Target, a recombinase family protein from Streptomycetaceae (possibly a single domain): MTTRPLAFIYDRHATEDTTVLEMRLKACAKYVSAQGWGFGGWWVDKGDDALTDDRRPAFDILLHTLQATSADHPRVCLVHDFERLSRDDQARRIFTRRILLTGGWGETTRGETTKPGDNKRGLLTTPRAGA

Starting design, an 83-residue minibinder: SPMTVDEILDEIISLIMKLINLSPKKFFSIPPFSAAADSKEEREFLEKAIEEGEEWLKKREESEETKIIARLIELGRQLLKLQ

The predicted pose of the binder on its target:
């Protein structure tokens, strides 16, 4: 029996105008609803913490939450796009690997995924609910 | 009149934006909002998340933040009943 995933939504935002942040969070919520997933919560890094790859306190707490969730429950770190993790290619790979090490996976609102062992084309695929 | 799922999610996001503006780097665990929270495991997870939020509220004096968290908990309960 397969339980539907819980989505743990992450974003980061460095400026005082939060209009784009709100739009991205709404897009994530609509994606979760469209997938029939549950909501696990929202985590946002702001200001200087959003600009550095070395310290992401909200992301770190999200990872701890993923690890603390039952290992049998599917868990996804949902972002609007993978640049929300980092604009740097190397840092993005490190962040996605850290998500995978918790037992969860990363996914975007376009259905791109870091889920391992899926598909013929490589690392990023679109998982769909199904049994 | 009951809120739709979309209306509830819009209010949840609005409340999250208020929390972000009150205090940076805040995170919280909100009860899972699901259109299909019918399994025993999902109900138990939601009940546990609600209890944690209510315990958090008990440790705090009333404030703008605690009012927002209380509303978020209520919206989570409404989603569970609708879905």
């Amino acid at each position: 029996m397969t339980t539907r995933p819980l989505a743990f939504i992450y974003d980061r935002h460095a400026t005082e105008d939060t209009t784009v942040l709100e739009m991205r969070l709404k897009a994530c919520a609509k994606y979760v609803s469209a997938q029939g997933w549950g909501f696990g919560g929202w985590w946002v890094d702001k200001g200087d913490d959003a600009l550095t790859d070395d310290r992401r306190p909200a992301f770190d707490i999200l990872l701890h939450t993923l690890q603390a969730t039952s290992a049998d429950h599917p868990r996804v770190c949902l972002v609007h796009d993978f640049e929300r993790l980092s604009r740097d290619d190397q840092a993005r790979r490190i962040f996605t690997r850290r998500i995978l090490l918790t037992g969860g996976w990363g996914e975007t609102t376009r259905g791109e995924t870091t889920k391992p062992g899926d598909n013929k084309r490589g690392l990023l695929t679109t998982p769909r609910a199904g049994a | 009149s009951p809120m739709t799922v979309d209306e509830i999610l819009d209010e949840i996001i609005s409340l999250i934006m208020k929390l972000i503006n009150l205090s940076p780097k805040k995170f919280f665990s909100i009860p899972p909002f699901s259109a299909a929270a019918d399994s025993k495991e999902e109900r138990e997870f939601l009940e546990k998340a609600i209890e944690e939020g209510e315990e958090w509220l008990k440790k705090r004096e009333e404030s703008e933040e605690t009012k927002i968290i209380a509303r978020l908990i209520e919206l989570g309960r409404q989603l569970l009943k609708l879905q």

The site combines a target strand, running through Trp42, Val44 and Lys46, with a helix bearing Leu21, Glu22 and Leu25. The binder's first helix lies against both, its short strand reaches toward the target's Ile61, and a loop and second helix approach the target's Arg4, Leu6 and His73. Every structure and binding outcome here is computed, not measured.

The first design, I20E/F27M/F33S/F45L, is a large predicted regression from the starting baseline. No reliable pose emerges, so the new contacts are unknown. Originally, the binder's Ile20, Phe27 and Phe45 rest on the target's Val44 and Lys46, Ile61, and Leu6 respectively, while Phe33 is peripheral. A charge at the greasy position 20 is a plausible culprit, though any of the four mutations could contribute.

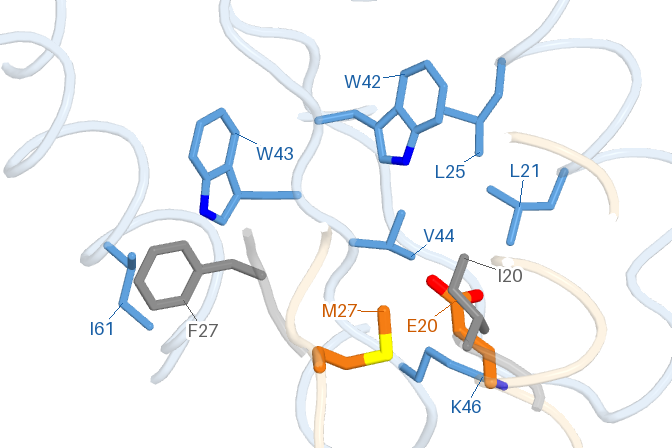
I20E and F27M near the target's Val44, Lys46 and Ile61, with old side chains gray, new ones orange and target residues blue. Only one of the repeated predictions is pictured each time, with dashes for its possible hydrogen bonds; some don't hold up in repeat predictions, and the text doesn't count them.

When M17I/F27Y/S29A is introduced, predicted binding improves. Ile17 keeps methionine's contacts with the target's Thr18, Leu21 and Glu22. Tyr27 extends beyond Ile61 to Asp45, Pro57 and Ala58, a partly polar patch that may suit a ring with a hydroxyl. Ala29 nestles against Trp43 and Ile61, where serine only grazed Gly40. This becomes the baseline.

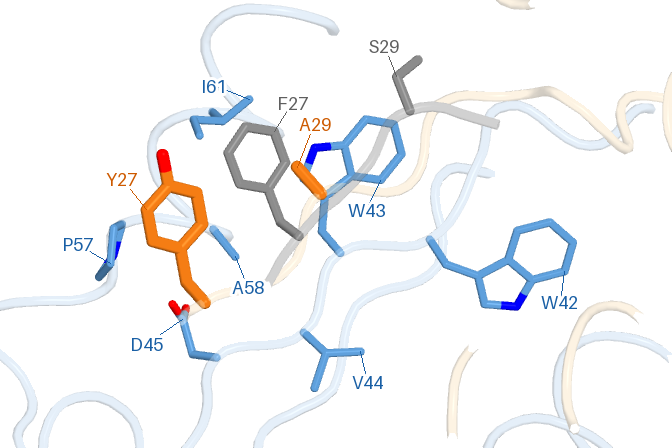
F27Y and S29A by the target's Trp43, Pro57 and Ile61, old binder overlaid on the new pose.

For K26W/A29S, the computed verdict is unfavorable. Lys26 only brushed the target's Lys46, and tryptophan finds no lasting partner. Ser29 keeps Trp43 but loses Ile61, again suggesting that this nonpolar spot prefers alanine. The binder's Asn21 and Asp38 also lose their contacts with Thr18 and Arg4.

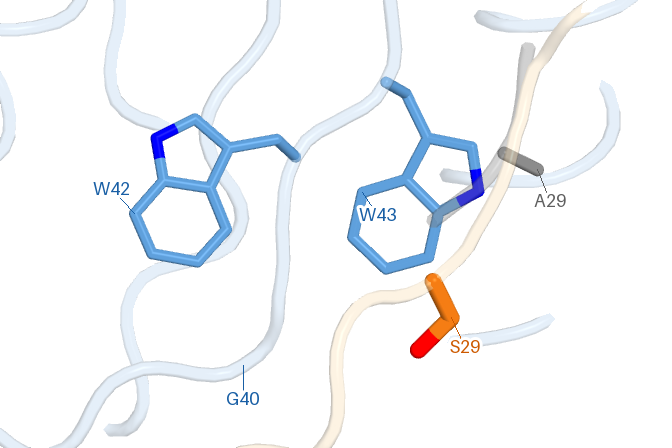
A29S by the target's Trp42 and Trp43, old binder overlaid.

With P32V/E42K, the binder is predicted to grip much worse. Val32 adds the target's Phe39 to proline's Gly40 contact. Lys42, however, abandons glutamate's salt bridge to Arg4 and its packing on Leu6 and His73, moving to Gly36, Trp37 and Gly38. Repulsion between lysine and arginine could explain the move.

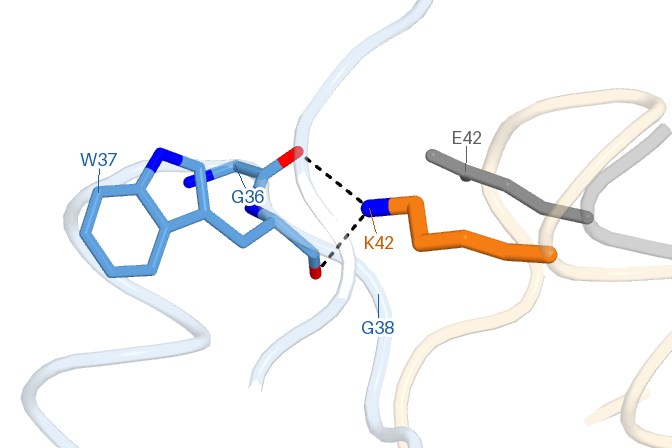
E42K with the target's Gly36, Trp37 and Gly38, old binder overlaid.

Modelled binding after L9I/S34G improves. Ile9 touches the target's Trp42 as well as Phe39, so its branched shape may fit these rings better than leucine. Gly34 gives up serine's Trp42 contact, and the binder's links to Arg4 through Ala36 and Glu42 disappear, so the contacts only partly explain the gain. Both mutations join the baseline.

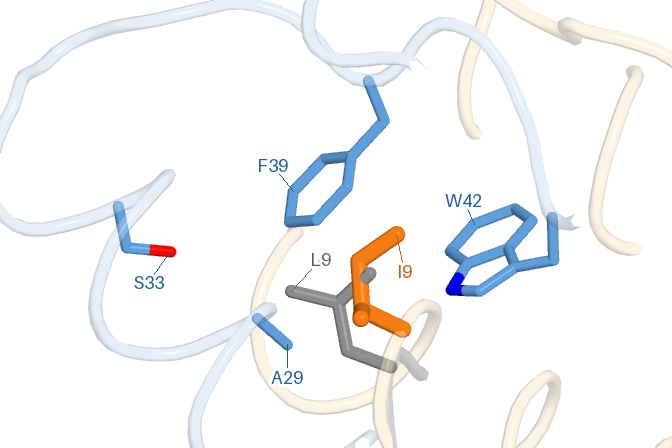
L9I beside the target's Phe39 and Trp42.

Next comes I9M/A35M, a predicted step back. Met9 keeps the target's Trp42 but loses Phe39. Ala35 sat against Leu6 and Gly40 with a backbone hydrogen bond to Phe39, whereas Met35 merely leans on Phe39. The pose shifts and the binder's residues 20, 23 and 26 lose their hydrogen bonds to Lys46, perhaps because the longer side chains fit poorly.

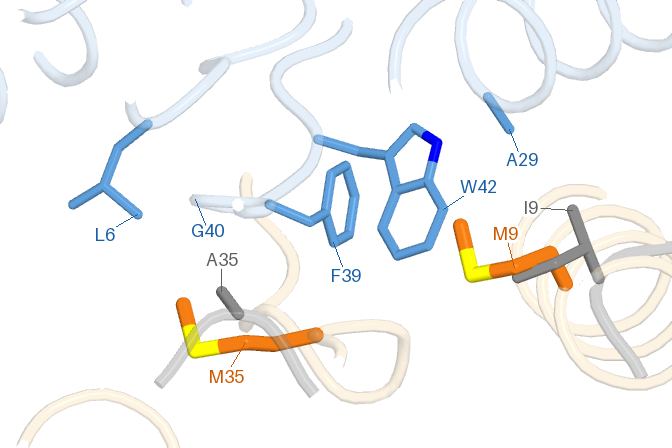
A35M and I9M near the target's Leu6, Phe39 and Trp42, old binder overlaid.

Introducing Y27S/F33D weakens predicted binding. Ser27 hydrogen-bonds to the target's Asp45, Asp49 and Lys46 backbone, but forfeits the ring's packing on Pro57, Ala58 and Ile61. Asp33 settles on Phe39, and the binder's Lys26 loses its backbone bond to Lys46. Exposed hydrogen bonds compete with water and probably repay little of the lost packing.

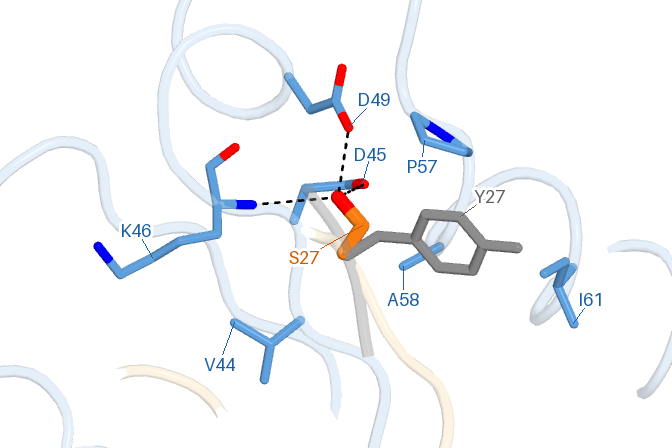
Y27S among the target's Asp45, Asp49, Pro57 and Ile61.

Looking at I9V/K26M/G34Y/A35K, the computed verdict is neutral. Val9, branched like isoleucine, keeps the target's Phe39 and Trp42. Tyr34 reaches Leu6 and Phe8 and hydrogen-bonds to Thr69, but positions 26 and 35 lose their backbone bonds to Lys46 and Phe39. Gains and losses may cancel, and the baseline stands.

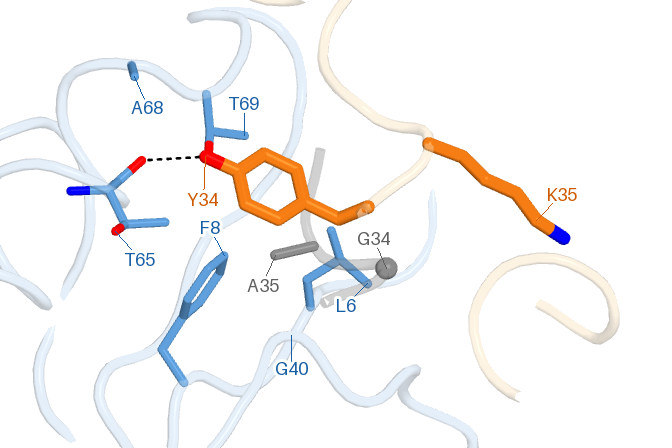
G34Y and A35K near the target's Leu6, Phe8 and Thr69, old binder overlaid.

With A29P/A35W/E42Q, the modelled grip is far worse. Pro29 loses the target's Trp43 and Ile61, Trp35 only skims Phe39, and Gln42 leaves His73. The binder's Ile20 and Lys26 also lose hydrogen bonds to Lys46. Proline lacks a backbone NH and fits strands badly, so it may disrupt the pairing with the target's strand.

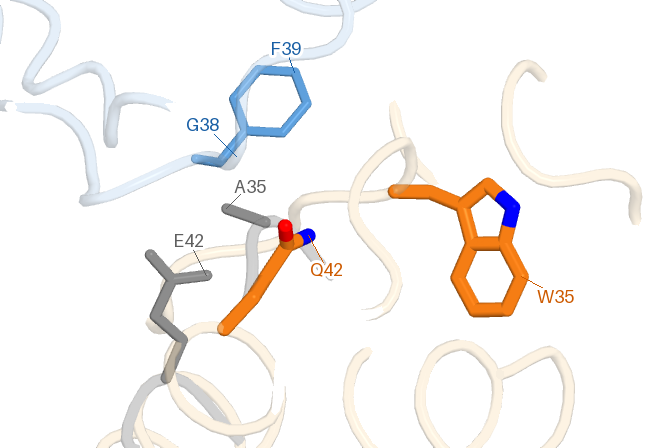
E42Q and A35W near the target's Gly38 and Phe39, old binder overlaid.

Predicted binding after F28L/F33H/A35G/F45M is stronger. Met45 lies on the target's Leu6 and Thr69, where phenylalanine had no steady contact in the baseline, and Glu42 regains its Arg4 salt bridge. Yet Leu28 loses phenylalanine's Lys46 contact and backbone bond to Val44, while His33 and Gly35 hold nothing. Flexible methionine may help seat the second helix, but credit cannot be assigned. All four are carried forward.

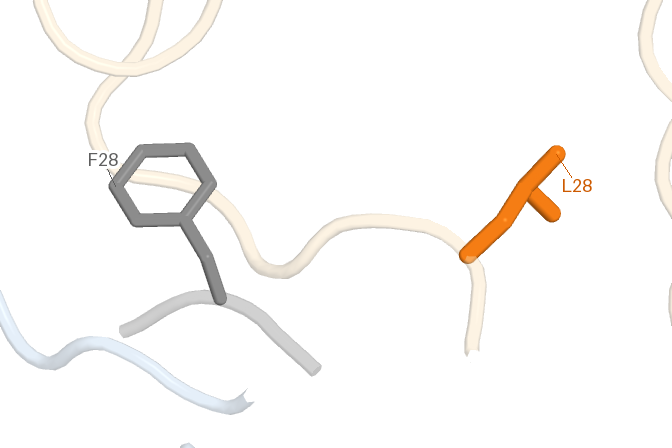
F28L, old binder overlaid, with no target residue close enough to draw.

The design I20V/Y27A/L28A/E42S is a predicted regression. The shorter Val20 keeps the target's Leu21 and Lys46 but misses Val44, and Ser42 trades the Arg4 salt bridge and Leu6 contact for a hydrogen bond to His73. Positions 27 and 28 make only glancing contact in both this model and the baseline's. Together, the smaller side chains probably leave the interface underfilled.

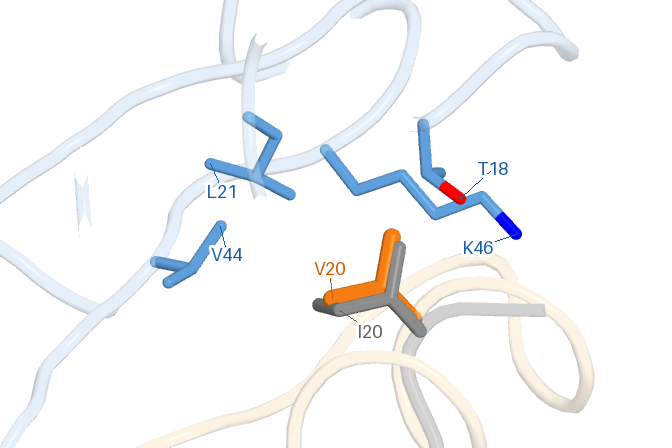
I20V with the target's Leu21, Val44 and Lys46.

When I20L/D38E/G53A goes into the baseline, computed binding weakens. Leu20 retains the target's Val44 and Lys46 but loses Leu21, while positions 38 and 53 have no stable target contact before or after. Isoleucine seems better shaped to span Leu21 and Val44, although the other mutations could act through the binder's fold.

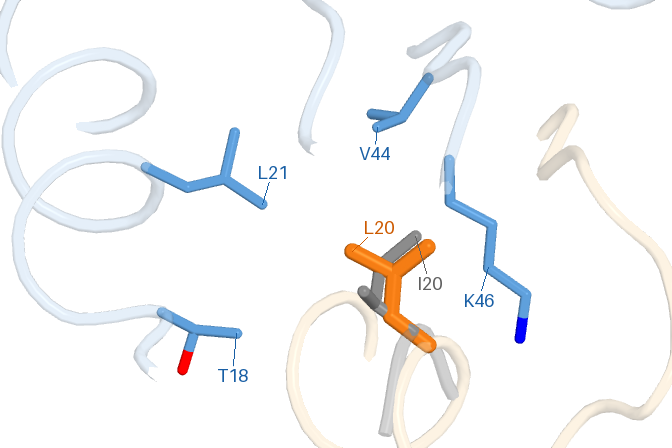
I20L with the target's Leu21, Val44 and Lys46.

For K26D/Y27F/P31L/E42V, the prediction is unfavorable. Asp26 puts a negative charge near the target's Asp45 and Asp49, and Val42 keeps Leu6 and His73 but cannot pair with Arg4. Both changes look electrostatically costly. Phe27 grazes Val44 as tyrosine did, Leu31 loses proline's faint Gly40 contact, and Ala29 slips off Trp43.

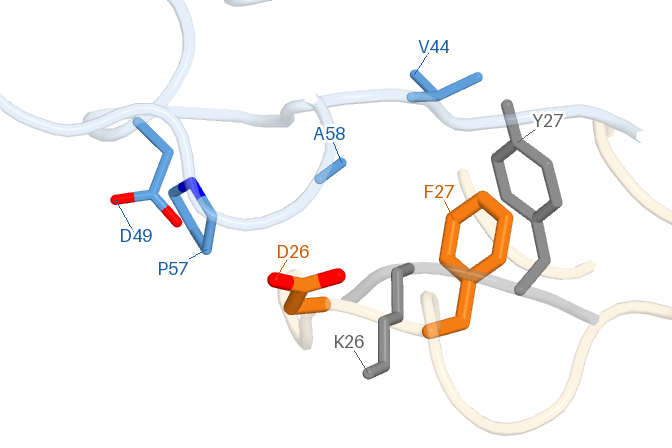
Y27F and K26D near the target's Val44 and Asp49, old binder overlaid.

With I17M/Y27F/H33P/A37K, the binder is expected to hold the target less well. Met17 swaps the target's Thr18 for Leu25, Phe27 sits more firmly on Val44, and positions 33 and 37 stay off the target. These contacts offer no clear explanation, though the result fits the earlier gain with Ile17 and Tyr27.

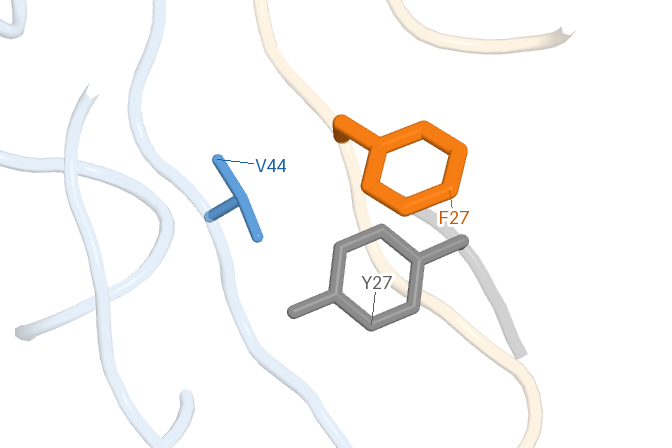
Y27F next to the target's Val44, old binder overlaid.

Modelled binding after I9L/A37G deteriorates. Leu9 touches the target's Phe39 and Trp42 just as isoleucine did, and Gly37 brushes Arg4, which alanine did not. The contacts reveal little, but leucine may fit less snugly, or glycine may loosen the loop.

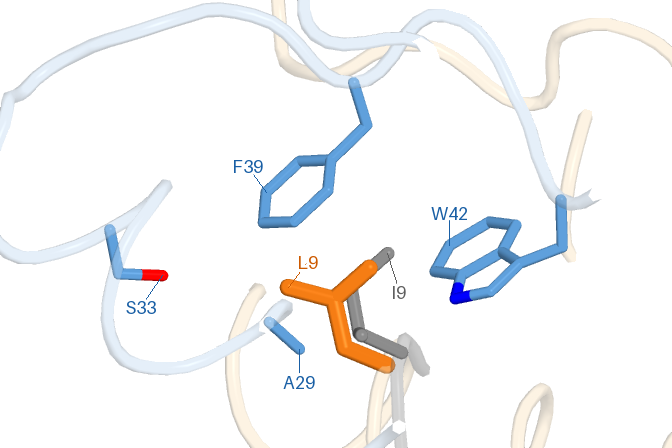
I9L beside the target's Phe39 and Trp42.

Then comes A36P/A37P, a predicted improvement. Neither alanine held the target, but Pro36 accepts a backbone hydrogen bond from its Arg4, and Pro37 lightly touches the same residue. Prolines restrict the backbone and may preset the loop for this contact. The binder's Ile13 also gains Trp42 as Ile9 loses it. This is the new baseline.

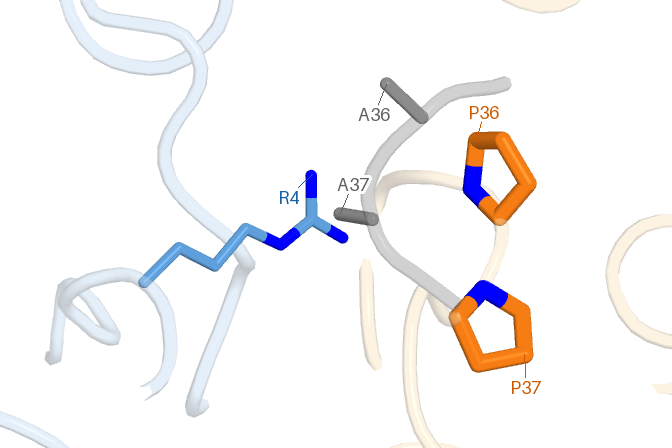
A36P and A37P by the target's Arg4, old binder overlaid.

Introducing I13V/I16G/E42F sharply weakens predicted binding. Val13 keeps the target's Leu25, Lys26 and Trp42, but Gly16 nearly loses Trp42 and may destabilize its own helix. Phe42 leaves Arg4, Leu6 and His73 for Gly38. The binder's Pro36 bond to Arg4 and its Lys26 salt bridge to Asp48 also vanish, so the damage appears spread across the site.

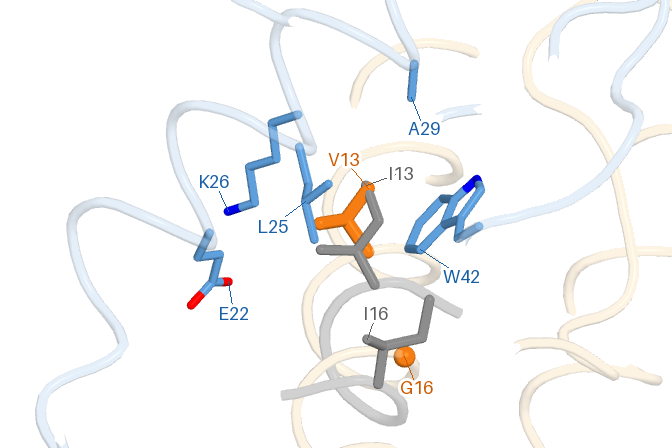
I13V and I16G near the target's Leu25, Lys26 and Trp42.

The best design overall is the one that added A36P/A37P, with a confidently modelled interface and far better predicted binding than the start: SPMTVDEIIDEIISLIIKLINLSPKKYLAIPPHGGPPDSKEEREMLEKAIEEGEEWLKKREESEETKIIARLIELGRQLLKLQ

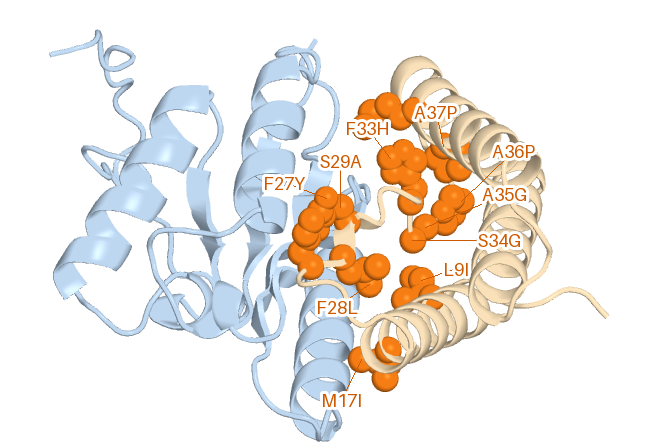
The final complex, target pale blue and binder pale orange, with side chains that differ from the start as orange spheres.

What does this target want? Mutations always came in groups, so preferences at single positions are inferences. The predictions favor a first helix rich in isoleucine: binder position 9 on the target's Phe39, positions 12, 13 and 16 around Trp42, position 17 on Thr18, Leu21 and Glu22, and position 20 on Val44 and Lys46.

They also favor a strand that pairs with the target's. In the final model, the backbones of binder residues 26, 28 and 30 bond to Lys46, Val44 and Trp42. Tyr27 covers Pro57, Ala58 and Ile61, though not in every model, little Ala29 fits against Trp43, and Lys26 complements the acidic Asp48. Further along, the predictions favor prolines at 36 and 37 and glutamate at 42 facing the target's Arg4, with methionine at 45 on Leu6.

They argue against shrinking the residues at 16, 20 or 27, a negative charge at 20 or 26, and proline at 29. Above all, they favor keeping Glu42, since every design that replaces it is predicted to bind worse.